# Reading an Interface, Mutation by Mutation: A Minibinder Against BamB

The target is BamB, an outer membrane protein assembly factor from *Legionella clemsonensis*; the chain used here may be only one domain of it. BamB belongs to the machinery that inserts proteins into the bacterial outer membrane.

Target sequence: MWRKPASVYKNMAIDDTTLYITDSDDVVWAINRQNGQVNWKQVALKARGLTEPVLMDNRVIVGDKTGLLHVLAKSNGNLISRAQLGGAITTAPSISRNNIYVMTSNGKLNRFSVS

The binder is a 76-residue minibinder.

Starting binder: SIHISESSIHYIPPKILKQLEKYAKEFLKSGGKKKDVVKYLKKKGKKLIKLLKKQGLSDEEIEAVLKYVALKVQKQ

Predicted structure:
Amino acid sequence: MWRKPASVYKNMAIDDTTLYITDSDDVVWAINRQNGQVNWKQVALKARGLTEPVLMDNRVIVGDKTGLLHVLAKSNGNLISRAQLGGAITTAPSISRNNIYVMTSNGKLNRFSVS
Amino acid sequence: SIHISESSIHYIPPKILKQLEKYAKEFLKSGGKKKDVVKYLKKKGKKLIKLLKKQGLSDEEIEAVLKYVALKVQKQ
Repeated sequence: MWRKPASVYKNMAIDDTTLYITDSDDVVWAINRQNGQVNWKQVALKARGLTEPVLMDNRVIVGDKTGLLHVLAKSNGNLISRAQLGGAITTAPSISRNNIYVMTSNGKLNRFSVS
Repeated sequence: SIHISESSIHYIPPKILKQLEKYAKEFLKSGGKKKDVVKYLKKKGKKLIKLLKKQGLSDEEIEAVLKYVALKVQKQ
């Protein structure tokens, strides 16, 4: 059954049509929920130590152990934007309204606004 | 076009973070559910949250700190 794998993955986000996964190799996947077909995958972030993805509008957002925040397009997985923070990002960002909140391992809370 | 701009930075006192982490660990050890950690921290850590408010954190920023603590403890 296609939908069983979704319940096994902890590094995932979901919208009405699509499951977004960061796998153990730090590849980001977008998978059609109904039929299990891969819509896209992003391999350029391999071995960066990605957080689980979070969704914001048309964006998929992950952080990494080197302190980069990566923003991918939901539609095709292309890297749209990056931000360098001053410390490792080891937990998934949180989203509230139009803000992205990111804690770095040195105890710094960062807020990014999206326009 | 997508624009991301940094709008604020807060440094969270290590003692507050460590105490919140301790509360979260104790809650989970006592059989607390992962989904309830943030709710528990809002109650148990009420004085610590008041200190963060005095420092200038908004309610949304405090929520982000609590979610961070909950996620960090769950990954340990």

Nothing here was measured at the bench: the structures and the effects on binding are all computed.

The site is mostly strands. One target stretch, G107 to S115, lines up with the binder's first strand, residues 3 to 12, and the two exchange backbone hydrogen bonds. Around it lie greasy residues (V71, I80, M103, L109, F112), an aromatic one (Y101), and positive charges (R97, K108, R111). Loop residues T90 to A92 sit near the end of the binder's helix 3, which supplies the second half of the interface.

Each mutant below is compared with the incumbent, the best design so far. A mutant that ranks above the incumbent replaces it; otherwise the incumbent stays. Try to guess each outcome before reading on.

## H3T/H10M/E60P

Binder H3 and H10, on strand 1, pair through their backbones with target S115 and L109. Binder E60, on helix 3, forms a salt bridge with R97 and a hydrogen bond with Y101.

Predicted binding is reduced, and the starting design remains the incumbent. T3 and M10 keep their backbone pairing, but P60 only rests against Y101. Proline has no charge to offer R97, which may be part of the cost, though three mutations arrive together and the strand's contacts shift too.

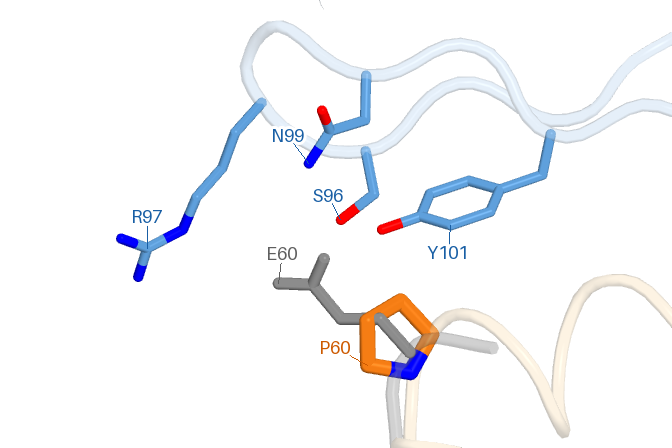
E60P near target residues R97 and Y101, with the old side chain in gray, the new one in orange and the target in blue. Dashes in these pictures mark polar contacts in a single prediction; the text follows the consensus of the predictions, so the two can differ.

## L17G/L71I

Binder L17, on helix 1, lies against target M103. Binder L71, on helix 3, lies against T91.

The mutant scores below the incumbent, which stays. I71 still covers T91, while G17 has no steady contact with the target. Glycine has no side chain to reach M103, a likely loss, although the pair was not separated.

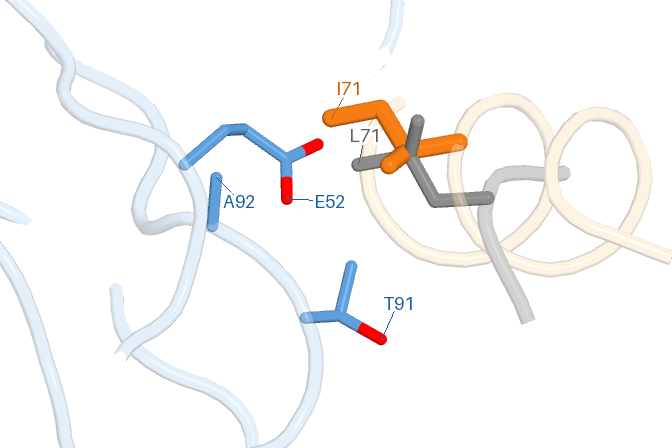
L71I beside target residues T91 and A92.

## E60L/E61Q

Both positions are on helix 3. Binder E60 bridges to R97 and hydrogen-bonds Y101; its neighbor E61 rests against Y101 and L109.

Predicted affinity falls sharply, so the incumbent holds. Q61 keeps both of its neighbors, and L60 touches S96 and Y101. Two negative charges are gone from a site rich in positive ones, which may matter, but the contacts alone do not account for so large a drop.

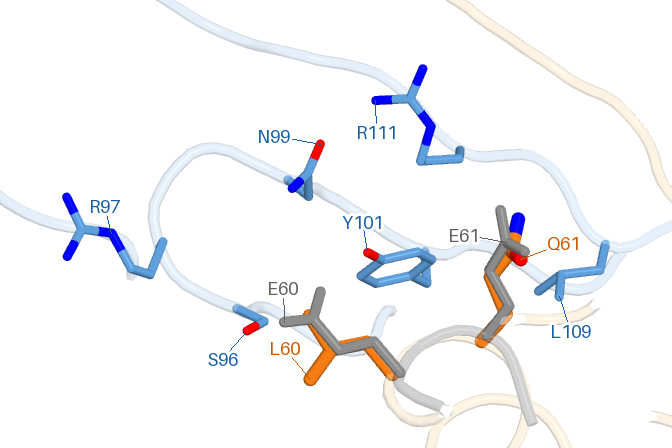
E60L and E61Q near target residues R97, Y101 and L109.

## S5A/Y11R/L17F

Binder S5 pairs with target S113 through the backbone, Y11 lies against K108, and L17 touches M103.

By the model, this mutant is less likely to bind, and the incumbent stays. A5 keeps the backbone pairing. R11 only grazes N106, G107 and K108, and F17 has no steady contact. An arginine facing a lysine is a poor match of charge, one plausible contributor among three mutations.

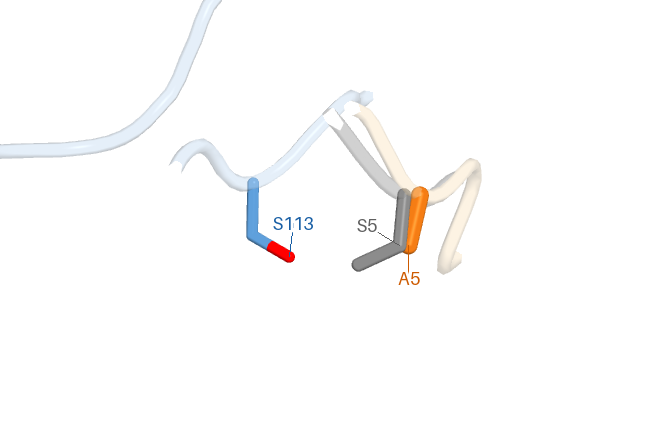
S5A beside target residue S113.

## S5V/S7N/E61P

Binder S5 pairs with S113, and S7 pairs with R111, which its side chain also hydrogen-bonds. E61 rests against Y101 and L109.

Predicted binding is unchanged, so the incumbent is kept. V5 and N7 preserve the backbone pairing; N7 also leans on R111 and hydrogen-bonds S113. P61 keeps Y101 but loses L109. The new polar contact may offset that loss, though the mutations were not tested apart.

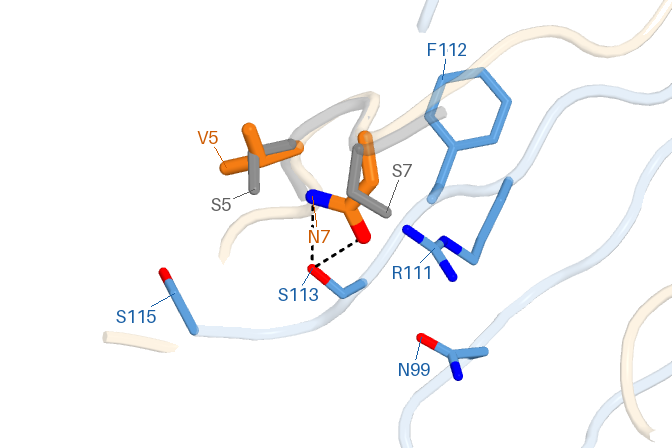
S5V and S7N near target residues R111 and S113.

## I4L/E6L

Two strand 1 side chains change. Binder I4 touches V71, S81 and F112, while E6 lies against F112.

Predicted binding is improved, and this mutant becomes the incumbent. L4 now touches only V71, but L6 covers both N110 and F112, and the unchanged S7 gains hydrogen bonds to R111. A likely reason is that a greasy leucine suits F112 better than a charged glutamate does, though the two mutations share the gain.

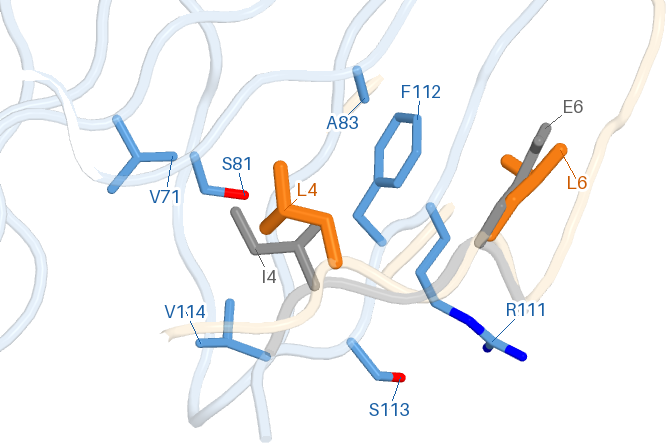
I4L and E6L near target residues V71, R111 and F112.

## I2V/H10F/E61D

Binder I2 touches R59 and I80, H10 pairs with L109 through the backbone, and E61 now forms a salt bridge with R111 while resting against Y101 and L109.

The score is level with the incumbent's, and the incumbent stays. V2 keeps its neighbors and adds S81, F10 keeps the backbone pairing, and D61 keeps the salt bridge while hydrogen-bonding Y101. Elsewhere, S7 loses some hydrogen bonds and L17 loses M103. Aspartate carries the same charge as glutamate, which probably helps position 61 tolerate the change.

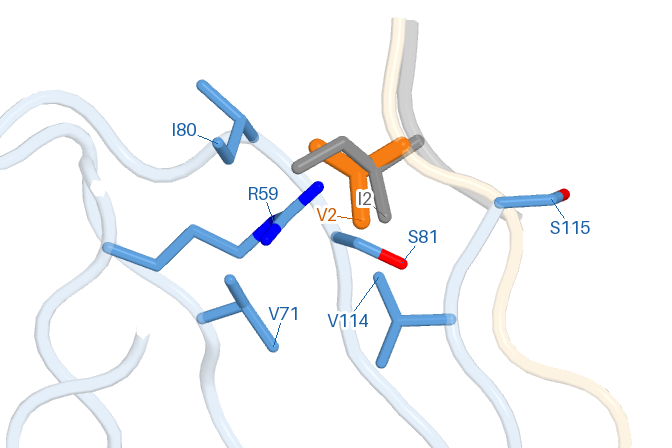
I2V near target residues R59, I80 and S81.

## H3E/S7W/S8Q

All three residues are on strand 1. Binder H3 pairs with S115; S7 pairs with R111 and hydrogen-bonds both R111 and S113; S8 pairs with R111 and lies against it.

The model predicts a large loss, and the incumbent survives. All three backbone pairings persist, and W7 still reaches R111 and S113. Farther off, I2 leaves R59, L6 leaves N110, and E61 loses its salt bridge with R111. Tryptophan's bulk may be disturbing the neighborhood, but the other two mutations could share the blame.

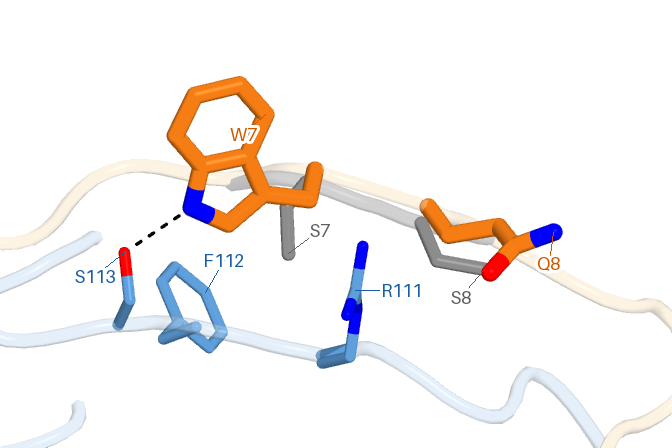
S7W and S8Q near target residues R111, F112 and S113.

## K67Q/Y68R

On helix 3, binder K67 grazes target S94, and Y68 lies against T91 and M103.

Predicted binding is reduced, leaving the incumbent in place. Q67 behaves like the lysine. R68 hydrogen-bonds S94 and the backbone of A92 and keeps M103, but gives up T91; I12 also loses M103. New hydrogen bonds do not guarantee a gain: here an aromatic face has been traded for a charge, a likely cost beside M103.

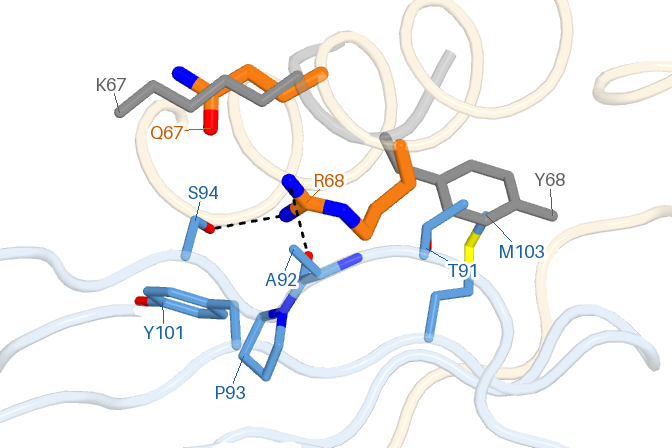
K67Q and Y68R near target residues T91, A92, S94 and M103.

## S1D/K34R/K75H

These positions sit at the edges. Binder S1 grazes S115, K34 is close to target K10, which has the same charge, and the side chain of K75 hydrogen-bonds the backbone of T90.

Predicted affinity neither rises nor falls, and the incumbent stays. D1 still grazes S115, R34 has no steady contact, and H75 switches to a hydrogen bond with E52. One polar contact replacing another may explain the tie at position 75.

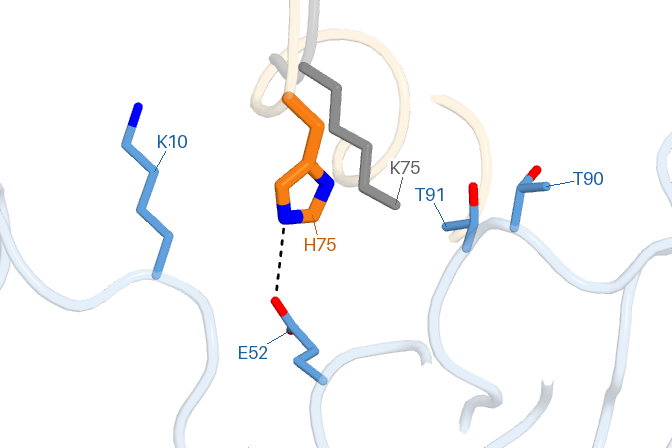
K75H near target residues E52 and T90.

## L4P/E60D/A64F

Binder L4 lies against V71. E60 bridges to R97 and hydrogen-bonds S96 and Y101, and A64 touches Y101.

This mutant scores below the incumbent, which is retained. P4 touches V71, I100 and V114, and F64 spreads over five residues, including Y101, M103 and L109. However, D60 keeps only the salt bridge, and H3 loses its backbone pairing with S115. Proline's rigid backbone may disturb the strand, but the cause is not isolated. More contact is not automatically better.

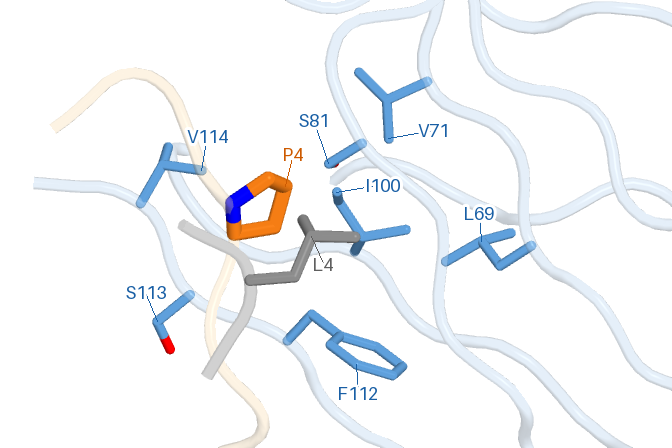
L4P near target residues V71, I100 and V114.

## S5L/S8I/E60Y

Binder S5 and S8 pair with S113 and R111 through their backbones, and E60 holds R97, S96 and Y101.

Predicted binding is strongly reduced, so the incumbent remains. The model cannot place this mutant reliably on the target, so there are no new contacts to interpret. Larger, greasier side chains at two strand positions may be part of the problem, but nothing here separates them from E60Y.

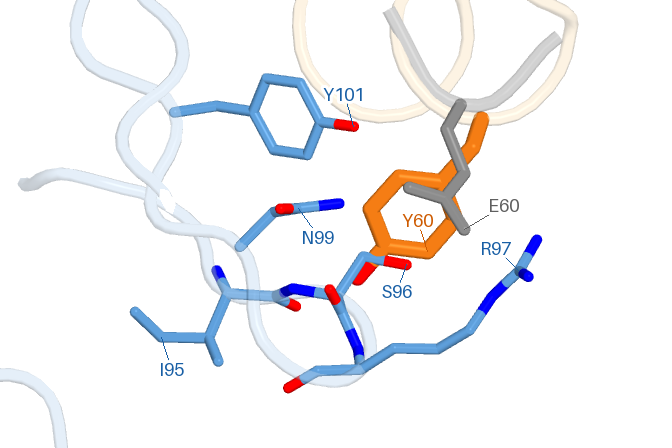
E60Y, laid onto the earlier design's pose, near target residues S96, R97 and Y101.

## Y11R/K34L/E60L

Binder Y11 lies against K108, K34 sits near the like-charged target K10, and E60 holds R97, S96 and Y101.

There is no predicted change, and the incumbent stays. R11 only grazes its neighbors, L34 has no steady contact, and L60 merely skims S96, R97 and Y101. The contacts do not show what makes up for the lost salt bridge. The result does warn against calling E60 indispensable.

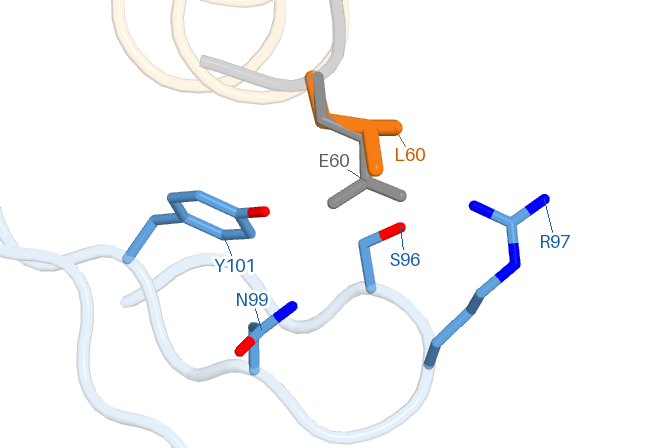
E60L near target residues S96, R97 and Y101.

## I2V/S7N/Y11Q

Binder I2 touches R59 and I80, S7 pairs with R111 and hydrogen-bonds R111 and S113, and Y11 lies against K108.

This mutant is more likely to bind, by the model, and becomes the new incumbent. V2 touches I80 and S81 and gains a backbone hydrogen bond to S81. N7 keeps its pairing with R111 and hydrogen-bonds both the backbone and side chain of S113. Q11 hydrogen-bonds the backbones of N106 and G107 while still covering K108. Polar amide side chains plausibly suit this exposed backbone, though the gain belongs to all three mutations.

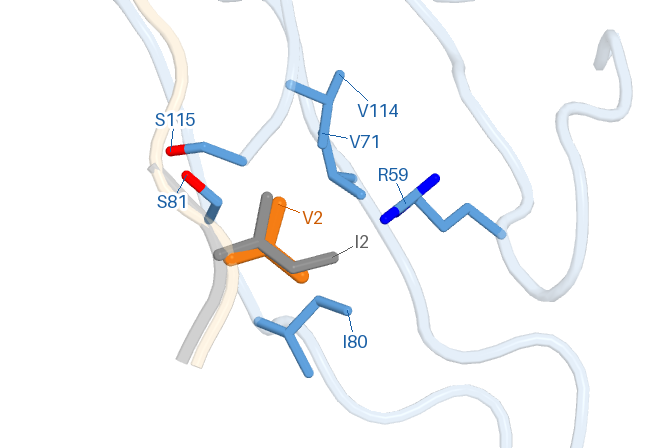
I2V near target residues I80 and S81.

## Y68H/K75L

Binder Y68 lies against T91 and M103, and K75 hydrogen-bonds the backbone of T90.

Predicted binding holds steady, and the incumbent is not replaced. H68 keeps both neighbors and adds a hydrogen bond to T91, while L75 only grazes K10, T90 and T91. Histidine is also aromatic, which may be why position 68 accepts it.

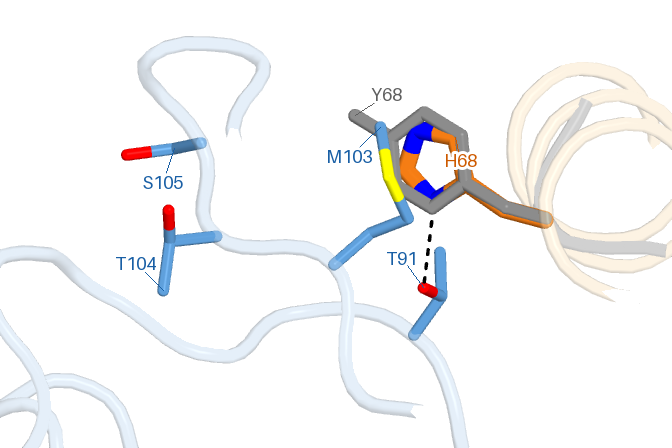
Y68H near target residues T91 and M103.

## L4D/Q11L/K67N

Binder L4 now touches V71, S81 and R82. Q11 hydrogen-bonds the backbones of N106 and G107, and K67 grazes S94.

The model predicts a loss, and the incumbent stands. D4 has no steady contact, L11 only grazes its neighbors, and H3 loses its pairing with S115. N67 does gain a hydrogen bond to S94. A charged aspartate is a poor partner for greasy V71, a likely part of the loss.

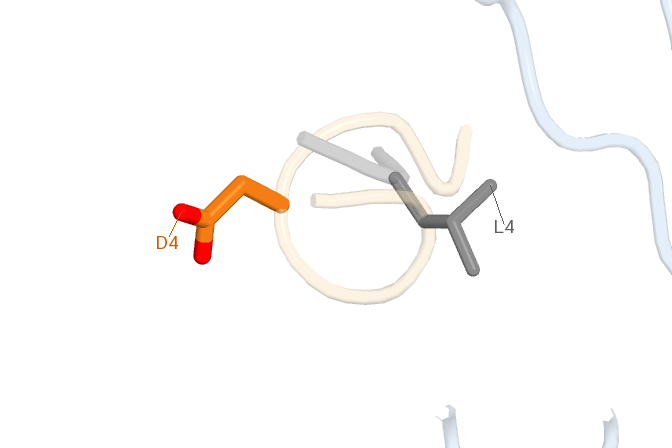
L4D, with the old binder laid onto the new pose and no target residue close enough to be drawn.

## The overall best

The best design is the last incumbent, which carries I2V, I4L, E6L, S7N and Y11Q. Its predicted binding is far better than the starting design's, and the model is confident in its interface.

Final binder: SVHLSLNSIHQIPPKILKQLEKYAKEFLKSGGKKKDVVKYLKKKGKKLIKLLKKQGLSDEEIEAVLKYVALKVQKQ

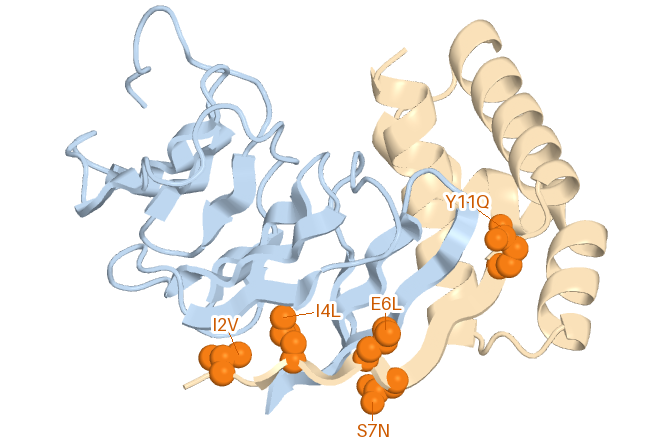
The whole final complex, with the target in pale blue, the binder in pale orange, and the side chains that differ from the start as orange spheres.

## What this target wants from a binder

The predictions favor a first strand that keeps its backbone pairing with G107 to S115. Positions 3, 5, 8 and 10 contribute mainly through that pairing. Small changes there can be neutral, as S5V and H10F suggest, but S5L, S8I and S8Q all appear in mutants with large predicted losses.

Along that strand, the side chains divide the work. Positions 4 and 6 favor leucine, facing V71 and F112; proline and aspartate at position 4 both appear in losing mutants. Position 2 takes valine or isoleucine beside I80. Positions 7 and 11 favor compact or flexible polar side chains, with asparagine and glutamine in the best design. Tryptophan at 7 and leucine at 11 come with losses, while arginine at 11 gives mixed results.

On the helices, leucine at 17 is the safe choice beside M103, and an aromatic side chain suits position 68. Alanine at 64 is best left small, since the one larger replacement came in a losing group. Acidic residues at 60 and 61 match R97 and R111, but the evidence is uneven: E60L and E61P each appear in a neutral mutant, yet E60L with E61Q is much worse. Position 75 looks permissive.

What to avoid, then, is charge against the greasy patch, bulk within the paired strand, and counting contacts as if each were a gain. Most mutations were tested in groups, so these are leanings to test one at a time, not rules.